A phenylalanine on a helical stretch of the target, a DUF4265 domain-containing protein from Xanthomonadaceae, lay where a strand and the helix of a 66-residue minibinder both reached its surface. All structures and binding changes described here were predicted by computation, and none was observed in an experiment.

Target sequence: MSADELMFRLAVEDAWPPVAKECLVCTVVSSGYRIEVPPFFIKEMSVGDLITIQRDSEGDVISWSHLVKSSRSTLWLMAYGDYSVEGVLDGLKRLGCNVEDLKQFRYFSIDVPEDCSLADLDQCLDGLDEENSALAYPSFRH

Starting binder: EEKITRVFIFDFDNERIKISIKGDRLTLKVLEDDDDDGIEYYSDELLEDLIEVFFEVLRFFFKNRR

Computed backbone of the complex, before any changes:
Amino acid sequence: MSADELMFRLAVEDAWPPVAKECLVCTVVSSGYRIEVPPFFIKEMSVGDLITIQRDSEGDVISWSHLVKSSRSTLWLMAYGDYSVEGVLDGLKRLGCNVEDLKQFRYFSIDVPEDCSLADLDQCLDGLDEENSALAYPSFRH
Amino acid sequence: EEKITRVFIFDFDNERIKISIKGDRLTLKVLEDDDDDGIEYYSDELLEDLIEVFFEVLRFFFKNRR
Repeated sequence: MSADELMFRLAVEDAWPPVAKECLVCTVVSSGYRIEVPPFFIKEMSVGDLITIQRDSEGDVISWSHLVKSSRSTLWLMAYGDYSVEGVLDGLKRLGCNVEDLKQFRYFSIDVPEDCSLADLDQCLDGLDEENSALAYPSFRH
Repeated sequence: EEKITRVFIFDFDNERIKISIKGDRLTLKVLEDDDDDGIEYYSDELLEDLIEVFFEVLRFFFKNRR
């Protein structure tokens, strides 16, 4: 198993995403790269995806394609103001989800494993207050 | 124990800012030219400014999905 990191150069349009590059942890395999963390700013990508890439002269990823799509989903969650999402995040973790926390930025990227029931997931997410949080599904595979 | 470092590059106000997160630690460096060291610069004001811009951009993104 060969752990590696990929620095993705992001295509910023109309100020989105608010970052120029994002680094993702991957595993190098014979046919490409397997993604090991849920991205914060890359759509249509999930943990477990097997991808091929093209790099620029500085080694940054400038394009990528799926070889194999995993059955895991990626969710993005934003908490407004001082609204606490910790109860919902704890519930997601009990369901087997992996939560990445962007700290003071109150933004979360969530890896949903294949065997997490959609009914259980939806019930947990129903605890969110839509006035004080926002949810997106940049990669839905369930 | 050992945690994965997540790294982001922000383009903010004609500066390039590297944010690194490892476990509970967030570090911030202002990058100059192609120096990979950069100047380590910690300022509550800079971080707060980044967070405000970040929130406005994300709020707009999530609102336009609705």

That residue was the target's Phe105. The binder's first strand paired with the backbone of target Ala20, Lys21 and Cys23, while its helix lay across a largely hydrophobic surface that included target Trp16, Met78 and Tyr107. Every edit was made in the binder, and each variant was compared with the parent sequence, meaning the best design up to that point.

With Phe55Leu, predicted affinity for the target increased. In the binder's helix, the phenylalanine had rested against target Met78, Phe105 and Arg106. Leucine kept Met78 and Phe105, and binder Arg59 now reached Met78 too. A smaller hydrophobic side chain may have let the helix settle more comfortably. The edit was carried forward.

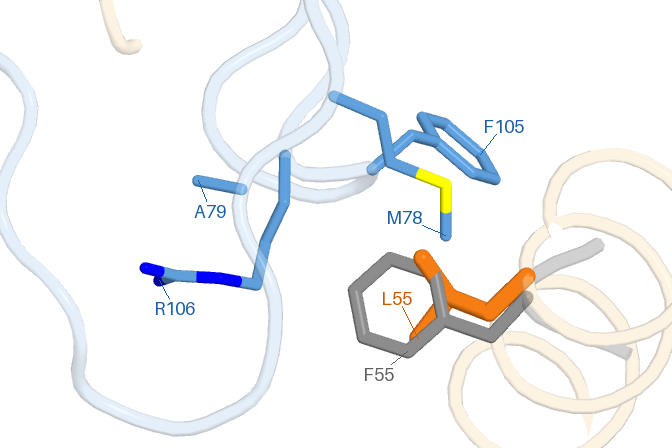
Phe55Leu beside target Met78, Phe105 and Arg106, with the old side chain in gray, the new one in orange and target residues in blue. Here and below, any dashes link polar atoms that lie close in one sampled model; a bond that most other predictions lack is treated as absent in the text.

The Leu58Val variant looked, in the model, like a worse binder than the parent sequence. Valine, a turn further along the helix, retained target Met78 and Tyr107 but exchanged Trp16 for Pro18, and binder Val57 also lost Trp16. Branching close to the backbone tends to suit helices poorly and may have disturbed the fit here. The edit was dropped.

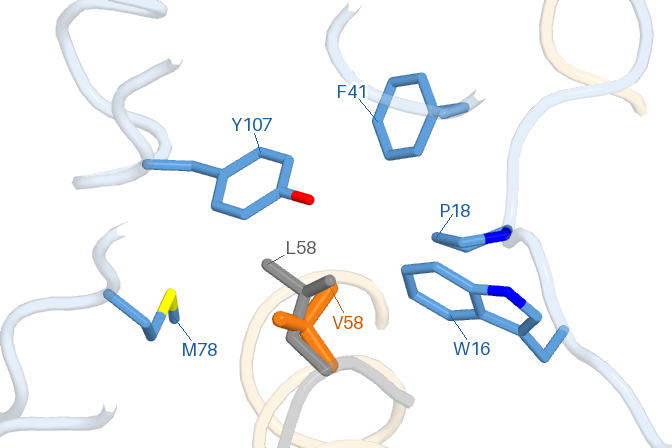
Leu58Val among target Trp16, Pro18, Met78 and Tyr107.

The variant with Ile51Leu and Phe62Asn was predicted to bind far less strongly than the parent sequence. In the helix, Ile51 had touched target Phe105, and Phe62 had nestled among target Trp76, Met78, Tyr107 and Ala134 through Ala136. No reliable pose emerged. A small polar amide seemed a poor substitute for that ring, although the edits were not separated.

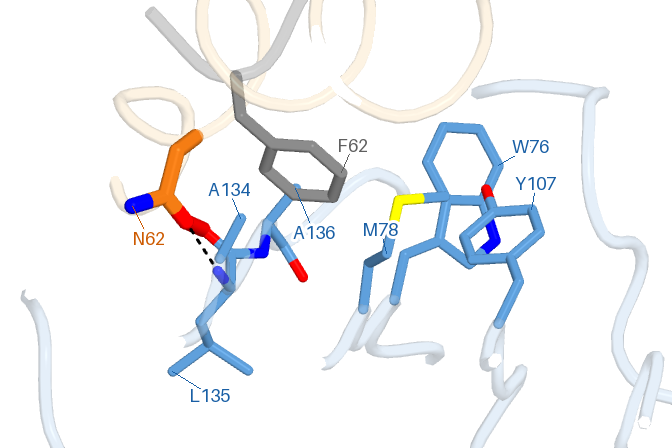
Phe62Asn with target Trp76, Met78, Tyr107 and Ala134 through Ala136.

Upon Ile9Val and Leu58Glu, the complex was expected to form far less readily. Valine preserved the first strand's backbone hydrogen bonds to target Ala20 and Lys21. Glutamate kept target Met78 but lost Trp16 and Tyr107, which suggested that a charge on this hydrophobic surface was the more costly change.

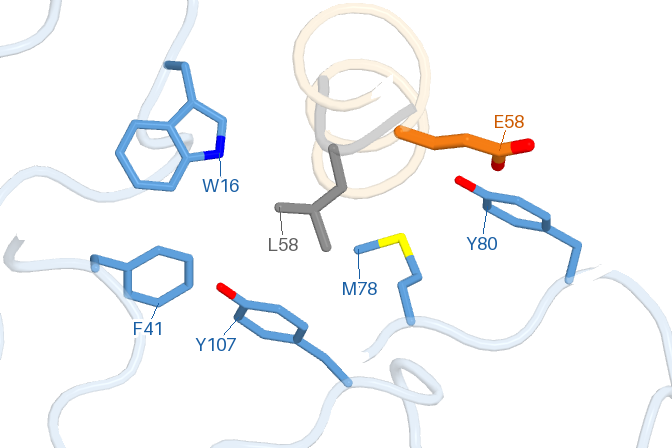
Leu58Glu near target Trp16, Met78 and Tyr107.

Under Lys3Arg and Leu58Gly, modelled binding was about the same, and the parent sequence stayed in place. Binder Lys3, in a loop, had only grazed target Asp101, and arginine found no lasting partner. Glycine merely brushed target Trp16, Met78 and Tyr80. Elsewhere, binder Ile21 and Gly23 gained target Lys103 and binder Leu47 gained target Phe105, while other contacts fell away. These shifts did not clearly explain why removing the leucine side chain was tolerated.

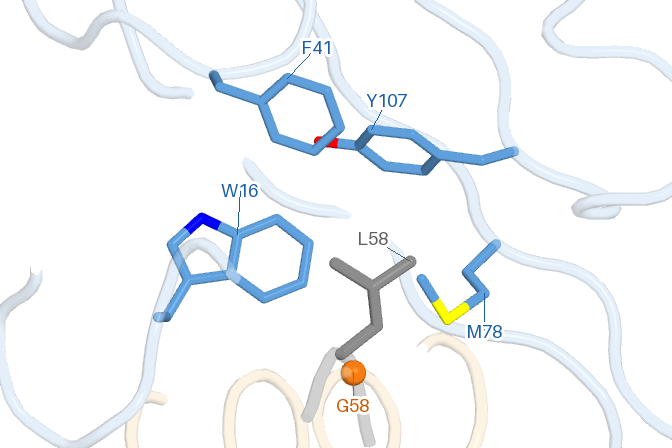
Leu58Gly with target Trp16, Phe41, Met78 and Tyr107.

The predicted outcome for Phe8Lys, relative to the parent sequence, was a large loss of binding. From the first strand, Phe8 had contacted target Val19, Glu22, Phe40, Phe41 and Leu102. The variant could not be placed with confidence. This lone edit suggested that the mostly hydrophobic patch needed the ring, and that nearby target Glu22 could not make up for burying a charge.

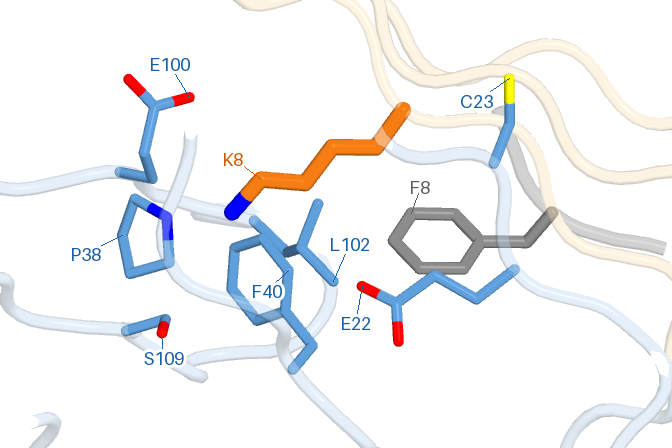
Phe8Lys, laid onto the earlier design's pose, near target Glu22, Phe40, Glu100 and Leu102.

With Phe62Glu, computed affinity fell sharply, and the model settled on no dependable arrangement. The edit put a carboxylate where the helix had presented a ring to target Trp76, Met78 and Tyr107. Lost nonpolar contact and the cost of stripping water from a charge probably both contributed.

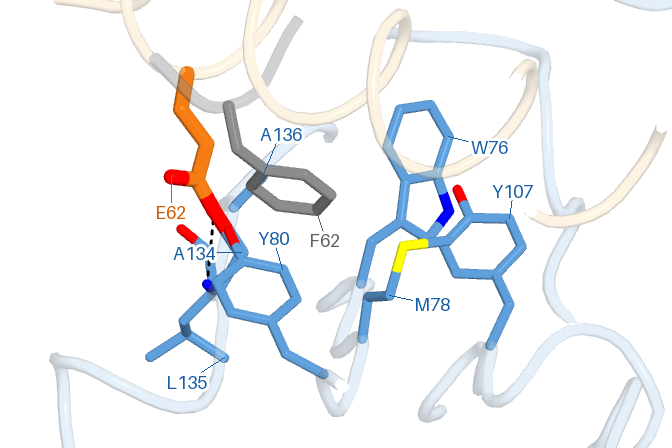
Phe62Glu among target Trp76, Met78, Tyr107 and Ala134.

The variant with Leu58Met and Phe62Val looked like a far worse binder than the parent sequence in the prediction. Methionine retained the leucine's partners and added target Pro18 and Phe41, whereas valine reached only target Ala134. Wider contact at one helix position apparently did not offset the loss of the ring at the other, though neither edit was tried alone.

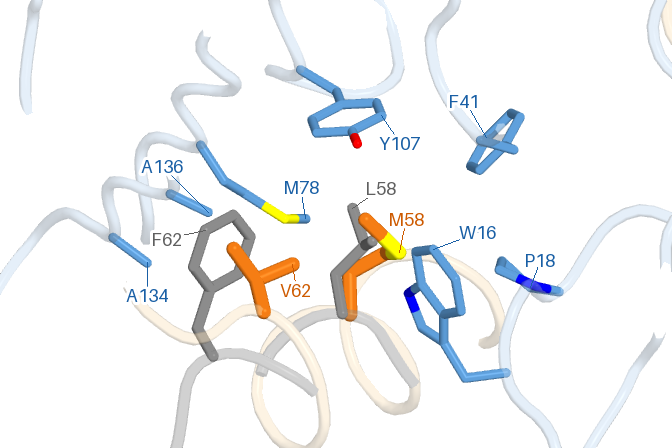
Leu58Met and Phe62Val with target Trp16, Pro18, Phe41, Met78, Tyr107 and Ala134.

The variant carrying Asp11Trp and Phe61Leu was computed to bind much less strongly than the parent sequence. Asp11, on the first strand, had scarcely met target Ala20, while Phe61, on the helix, had lain against target Trp16, Lys43 and Trp76. Without a trustworthy pose, added bulk on the strand and a missing ring on the helix both remained possible causes.

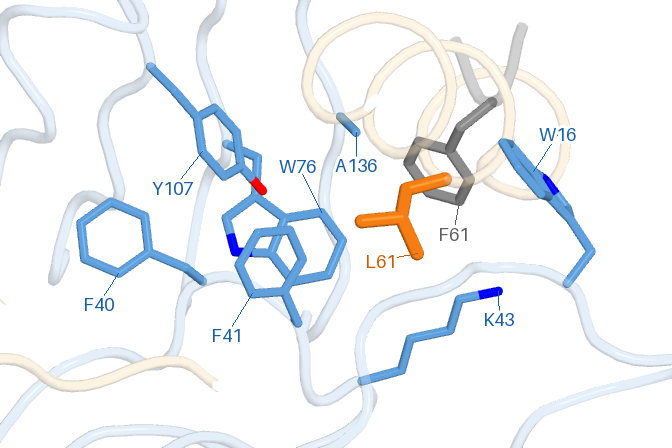
Phe61Leu beside target Trp16, Lys43 and Trp76.

Upon Val7Phe and Leu58Val, the complex was predicted to form far less readily, and its geometry was uncertain. Binder Val7 had made a backbone hydrogen bond with target Cys23, and binder Leu58 had met target Trp16, Met78 and Tyr107. Since Leu58Val alone had cost less, the bulky ring on the pairing strand probably added to the damage.

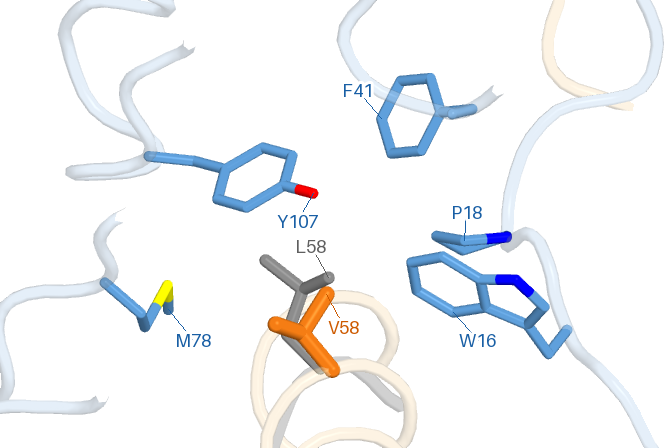
Leu58Val with target Trp16, Pro18, Phe41, Met78 and Tyr107.

Under Arg16Ser and Arg65Phe, predicted binding was far worse. Serine, on the second strand, removed a positive charge close to target Lys21 and made no stable contact. In the loop after the helix, phenylalanine touched target Lys43 and Ala136 but lacked the arginine's hydrogen bond to the backbone of target Leu135. Losing that bond may have outweighed any relief from repulsion.

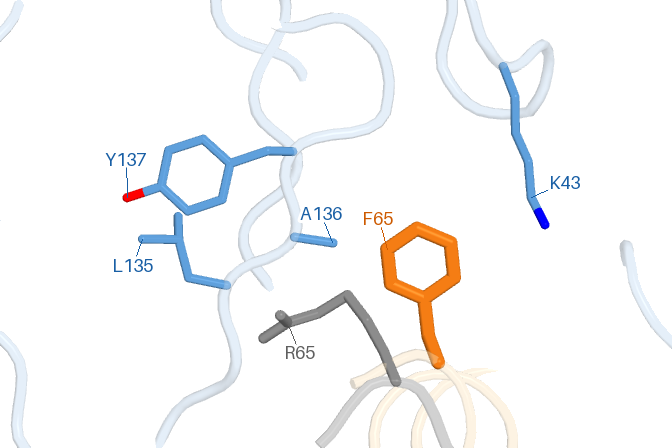
Arg65Phe near target Lys43, Leu135 and Ala136.

For Arg6Tyr with Ile21Leu, the computed outcome was a large loss against the parent sequence. Arg6, on the first strand, had formed salt bridges with target Glu22 and Glu100 and a hydrogen bond to the backbone of target Pro38. Ile21, on the second, had touched target Leu102 and Phe105. The variant had no convincing pose. Tyrosine's inability to pair with the acids was a plausible cause, though the leucine could have contributed.

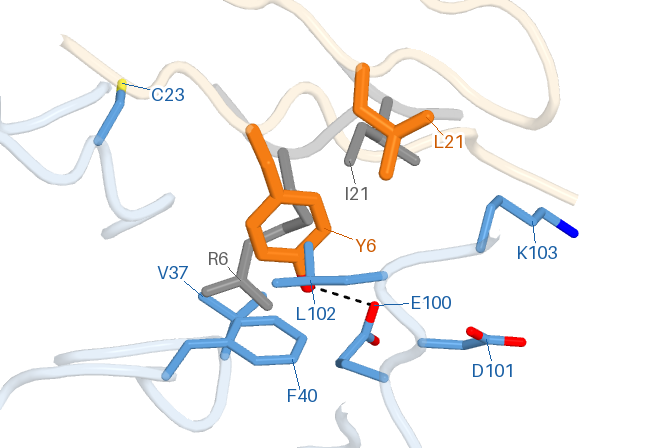
Arg6Tyr and Ile21Leu with target Val37, Phe40, Glu100 and Leu102.

With Ile51Asn and Arg65Met, affinity was expected to drop steeply, and the binder's placement became unreliable. Asparagine put a polar group where the helix had met target Phe105, and methionine could not donate the arginine's hydrogen bond to target Leu135. Either change could have been responsible.

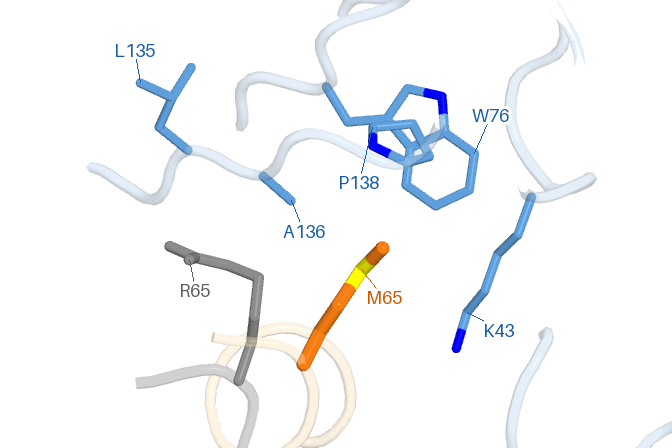
Arg65Met beside target Lys43, Trp76, Leu135 and Ala136.

The variant with Val57Asp and Arg59Glu looked, as modelled, like a better binder than the parent sequence. On the helix, Asp57 kept target Pro18 but gave up Ala15 and Trp16, while Glu59 lay against target Met78 and Tyr80 as arginine had. Binder Leu55 gained target Arg106. Neither acid formed a salt bridge with the target, and the contacts offered no clear reason for the gain. Both edits entered the parent sequence.

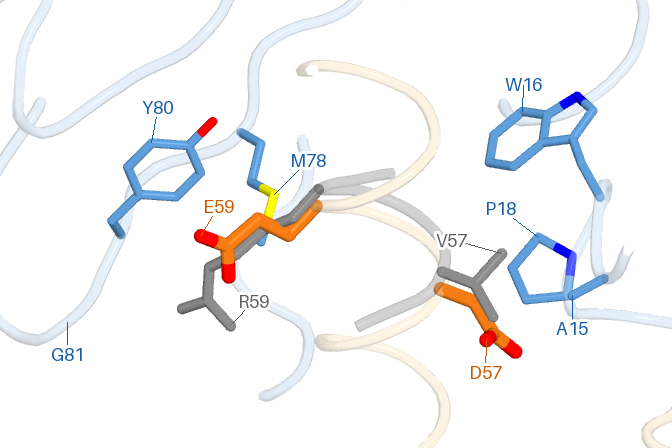
Val57Asp and Arg59Glu with target Ala15, Trp16, Pro18, Met78 and Tyr80.

The variant with Ile21Tyr and Phe62Val was predicted to bind far more weakly than the parent sequence, and gave no credible pose. Tyrosine may have crowded the second strand's contact with target Leu102 and Phe105. Valine again removed the ring facing target Trp76, Met78 and Tyr107, and the result agreed with the earlier replacements of binder Phe62.

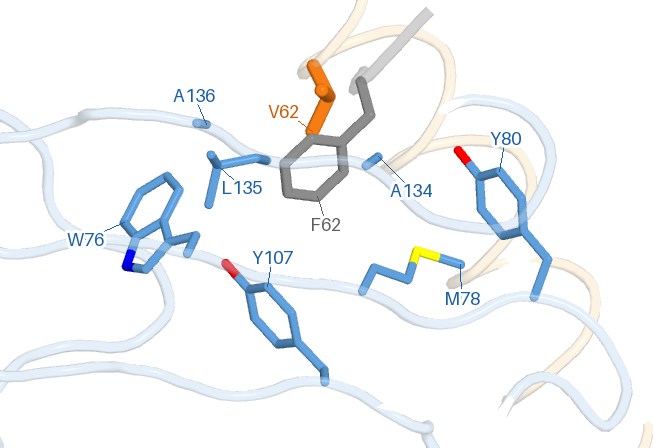
Phe62Val among target Trp76, Met78, Tyr107 and Ala134.

Upon Ile9Met and Phe10Tyr, the modelled complex formed much less readily. Binder Ile9 had touched target Met7 and Lys21 while pairing with the target's backbone, and binder Phe10 had leaned on target Val19 and Phe105. With the pose unresolved, it was unclear whether losing a strand-favoring residue or adding a hydroxyl to a nonpolar contact mattered more.

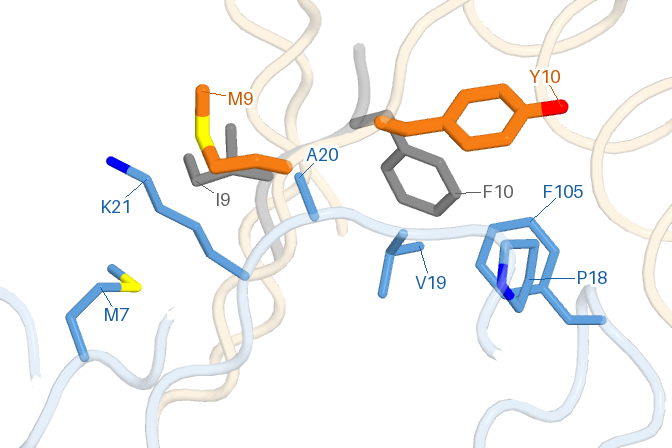
Ile9Met and Phe10Tyr near target Met7, Val19, Lys21 and Phe105.

Under Val7Thr and Phe61Tyr, predicted binding was better. Threonine, branched like valine and well suited to a strand, kept the backbone bond to target Cys23. Tyrosine stayed against target Trp16, left Trp76 and formed a hydrogen bond with Lys43, which phenylalanine had only touched. That bond may have helped, but neither edit was isolated. Both were carried forward.

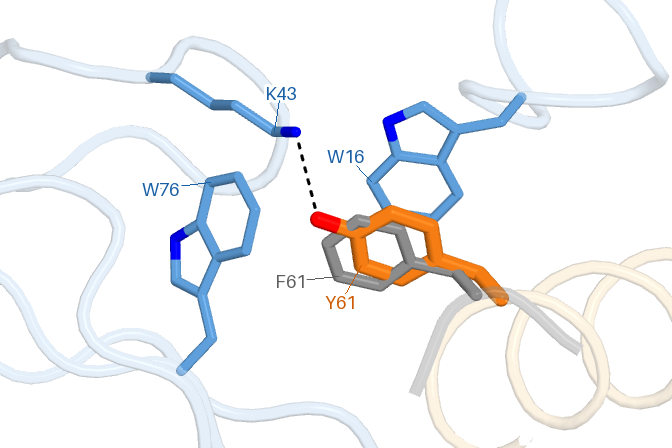
Phe61Tyr with target Trp16, Lys43 and Trp76.

The computed outcome for Ile51Ala with Leu58Ile was a large loss relative to the parent sequence. Both helix positions kept their target partners, but binder Phe10 and Leu50 lost target Phe105, and binder Phe54 lost target Tyr107. The shorter alanine and differently branched isoleucine may have loosened the surrounding packing.

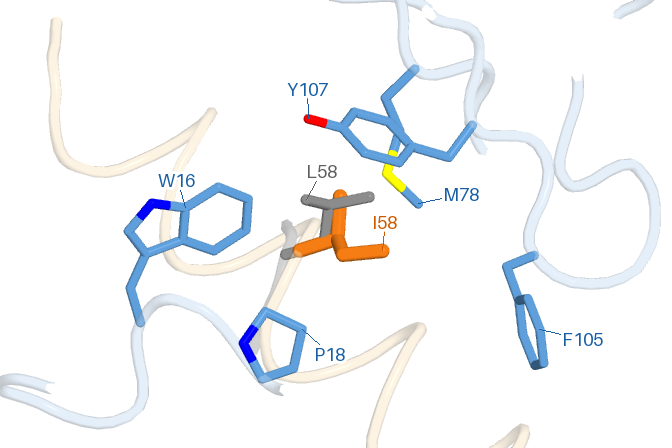
Leu58Ile among target Trp16, Met78, Phe105 and Tyr107.

With Arg6Gln and Arg65Tyr, predicted affinity decreased greatly, and no pose could be trusted. Glutamine lacked the charge that had paired with target Glu22 and Glu100, while tyrosine replaced the arginine bonded to target Leu135. Both polar anchors were changed together, so their shares of the loss remained unknown.

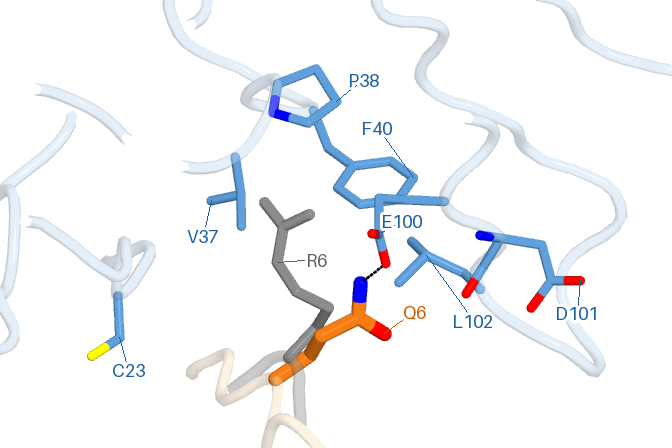
Arg6Gln near target Val37, Pro38, Phe40 and Glu100.

The best design overall carried Val7Thr, Phe55Leu, Val57Asp, Arg59Glu and Phe61Tyr. It was predicted to bind far better than the starting binder, with a confidently modelled interface.

Final binder: EEKITRTFIFDFDNERIKISIKGDRLTLKVLEDDDDDGIEYYSDELLEDLIEVFLEDLEFYFKNRR

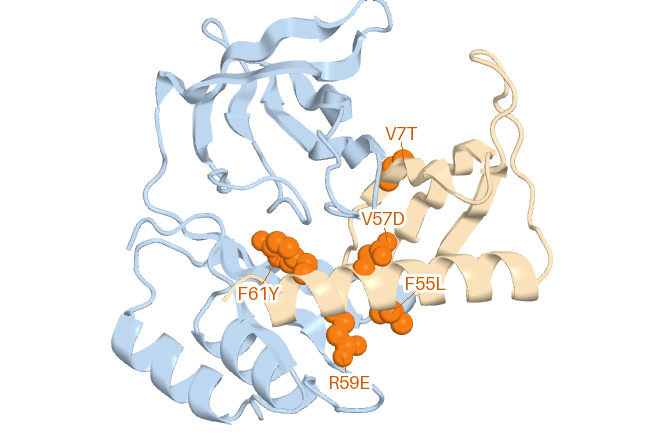
The whole final complex, with the target in pale blue, the binder in pale orange and side chains that differ from the start as orange spheres.

The predictions favored a binder strand paired with target Ala20, Lys21 and Cys23, using compact branched residues such as threonine at binder position 7 and isoleucine at 9. On that strand they favored Arg6 facing target Glu22 and Glu100, Phe8 against target Phe40, Phe41 and Leu102, and Phe10 beside target Phe105. The evidence was most direct for Phe8, which was edited alone.

Along the binder's helix, they favored hydrophobic Ile51, Phe54 and Leu55 around target Phe105, with leucine preferred to phenylalanine at 55, and the ring of Phe62 against target Met78, Tyr107 and Ala134 through Ala136. No variant that replaced binder Leu58 improved on it, although the tolerated glycine variant argued against a simple need for bulk. Polar groups fitted around this core: binder Tyr61 bonded to target Lys43, binder Arg65 to the backbone of target Leu135, and binder Asp57 and Glu59 were favored as a pair. The clearest things to avoid were lysine at binder position 8, glutamate at 62 and, less severely, valine at 58. Every variant that removed binder Arg6, Ile21, Ile51 or Arg65 was also predicted to bind far worse, though always in company with another edit.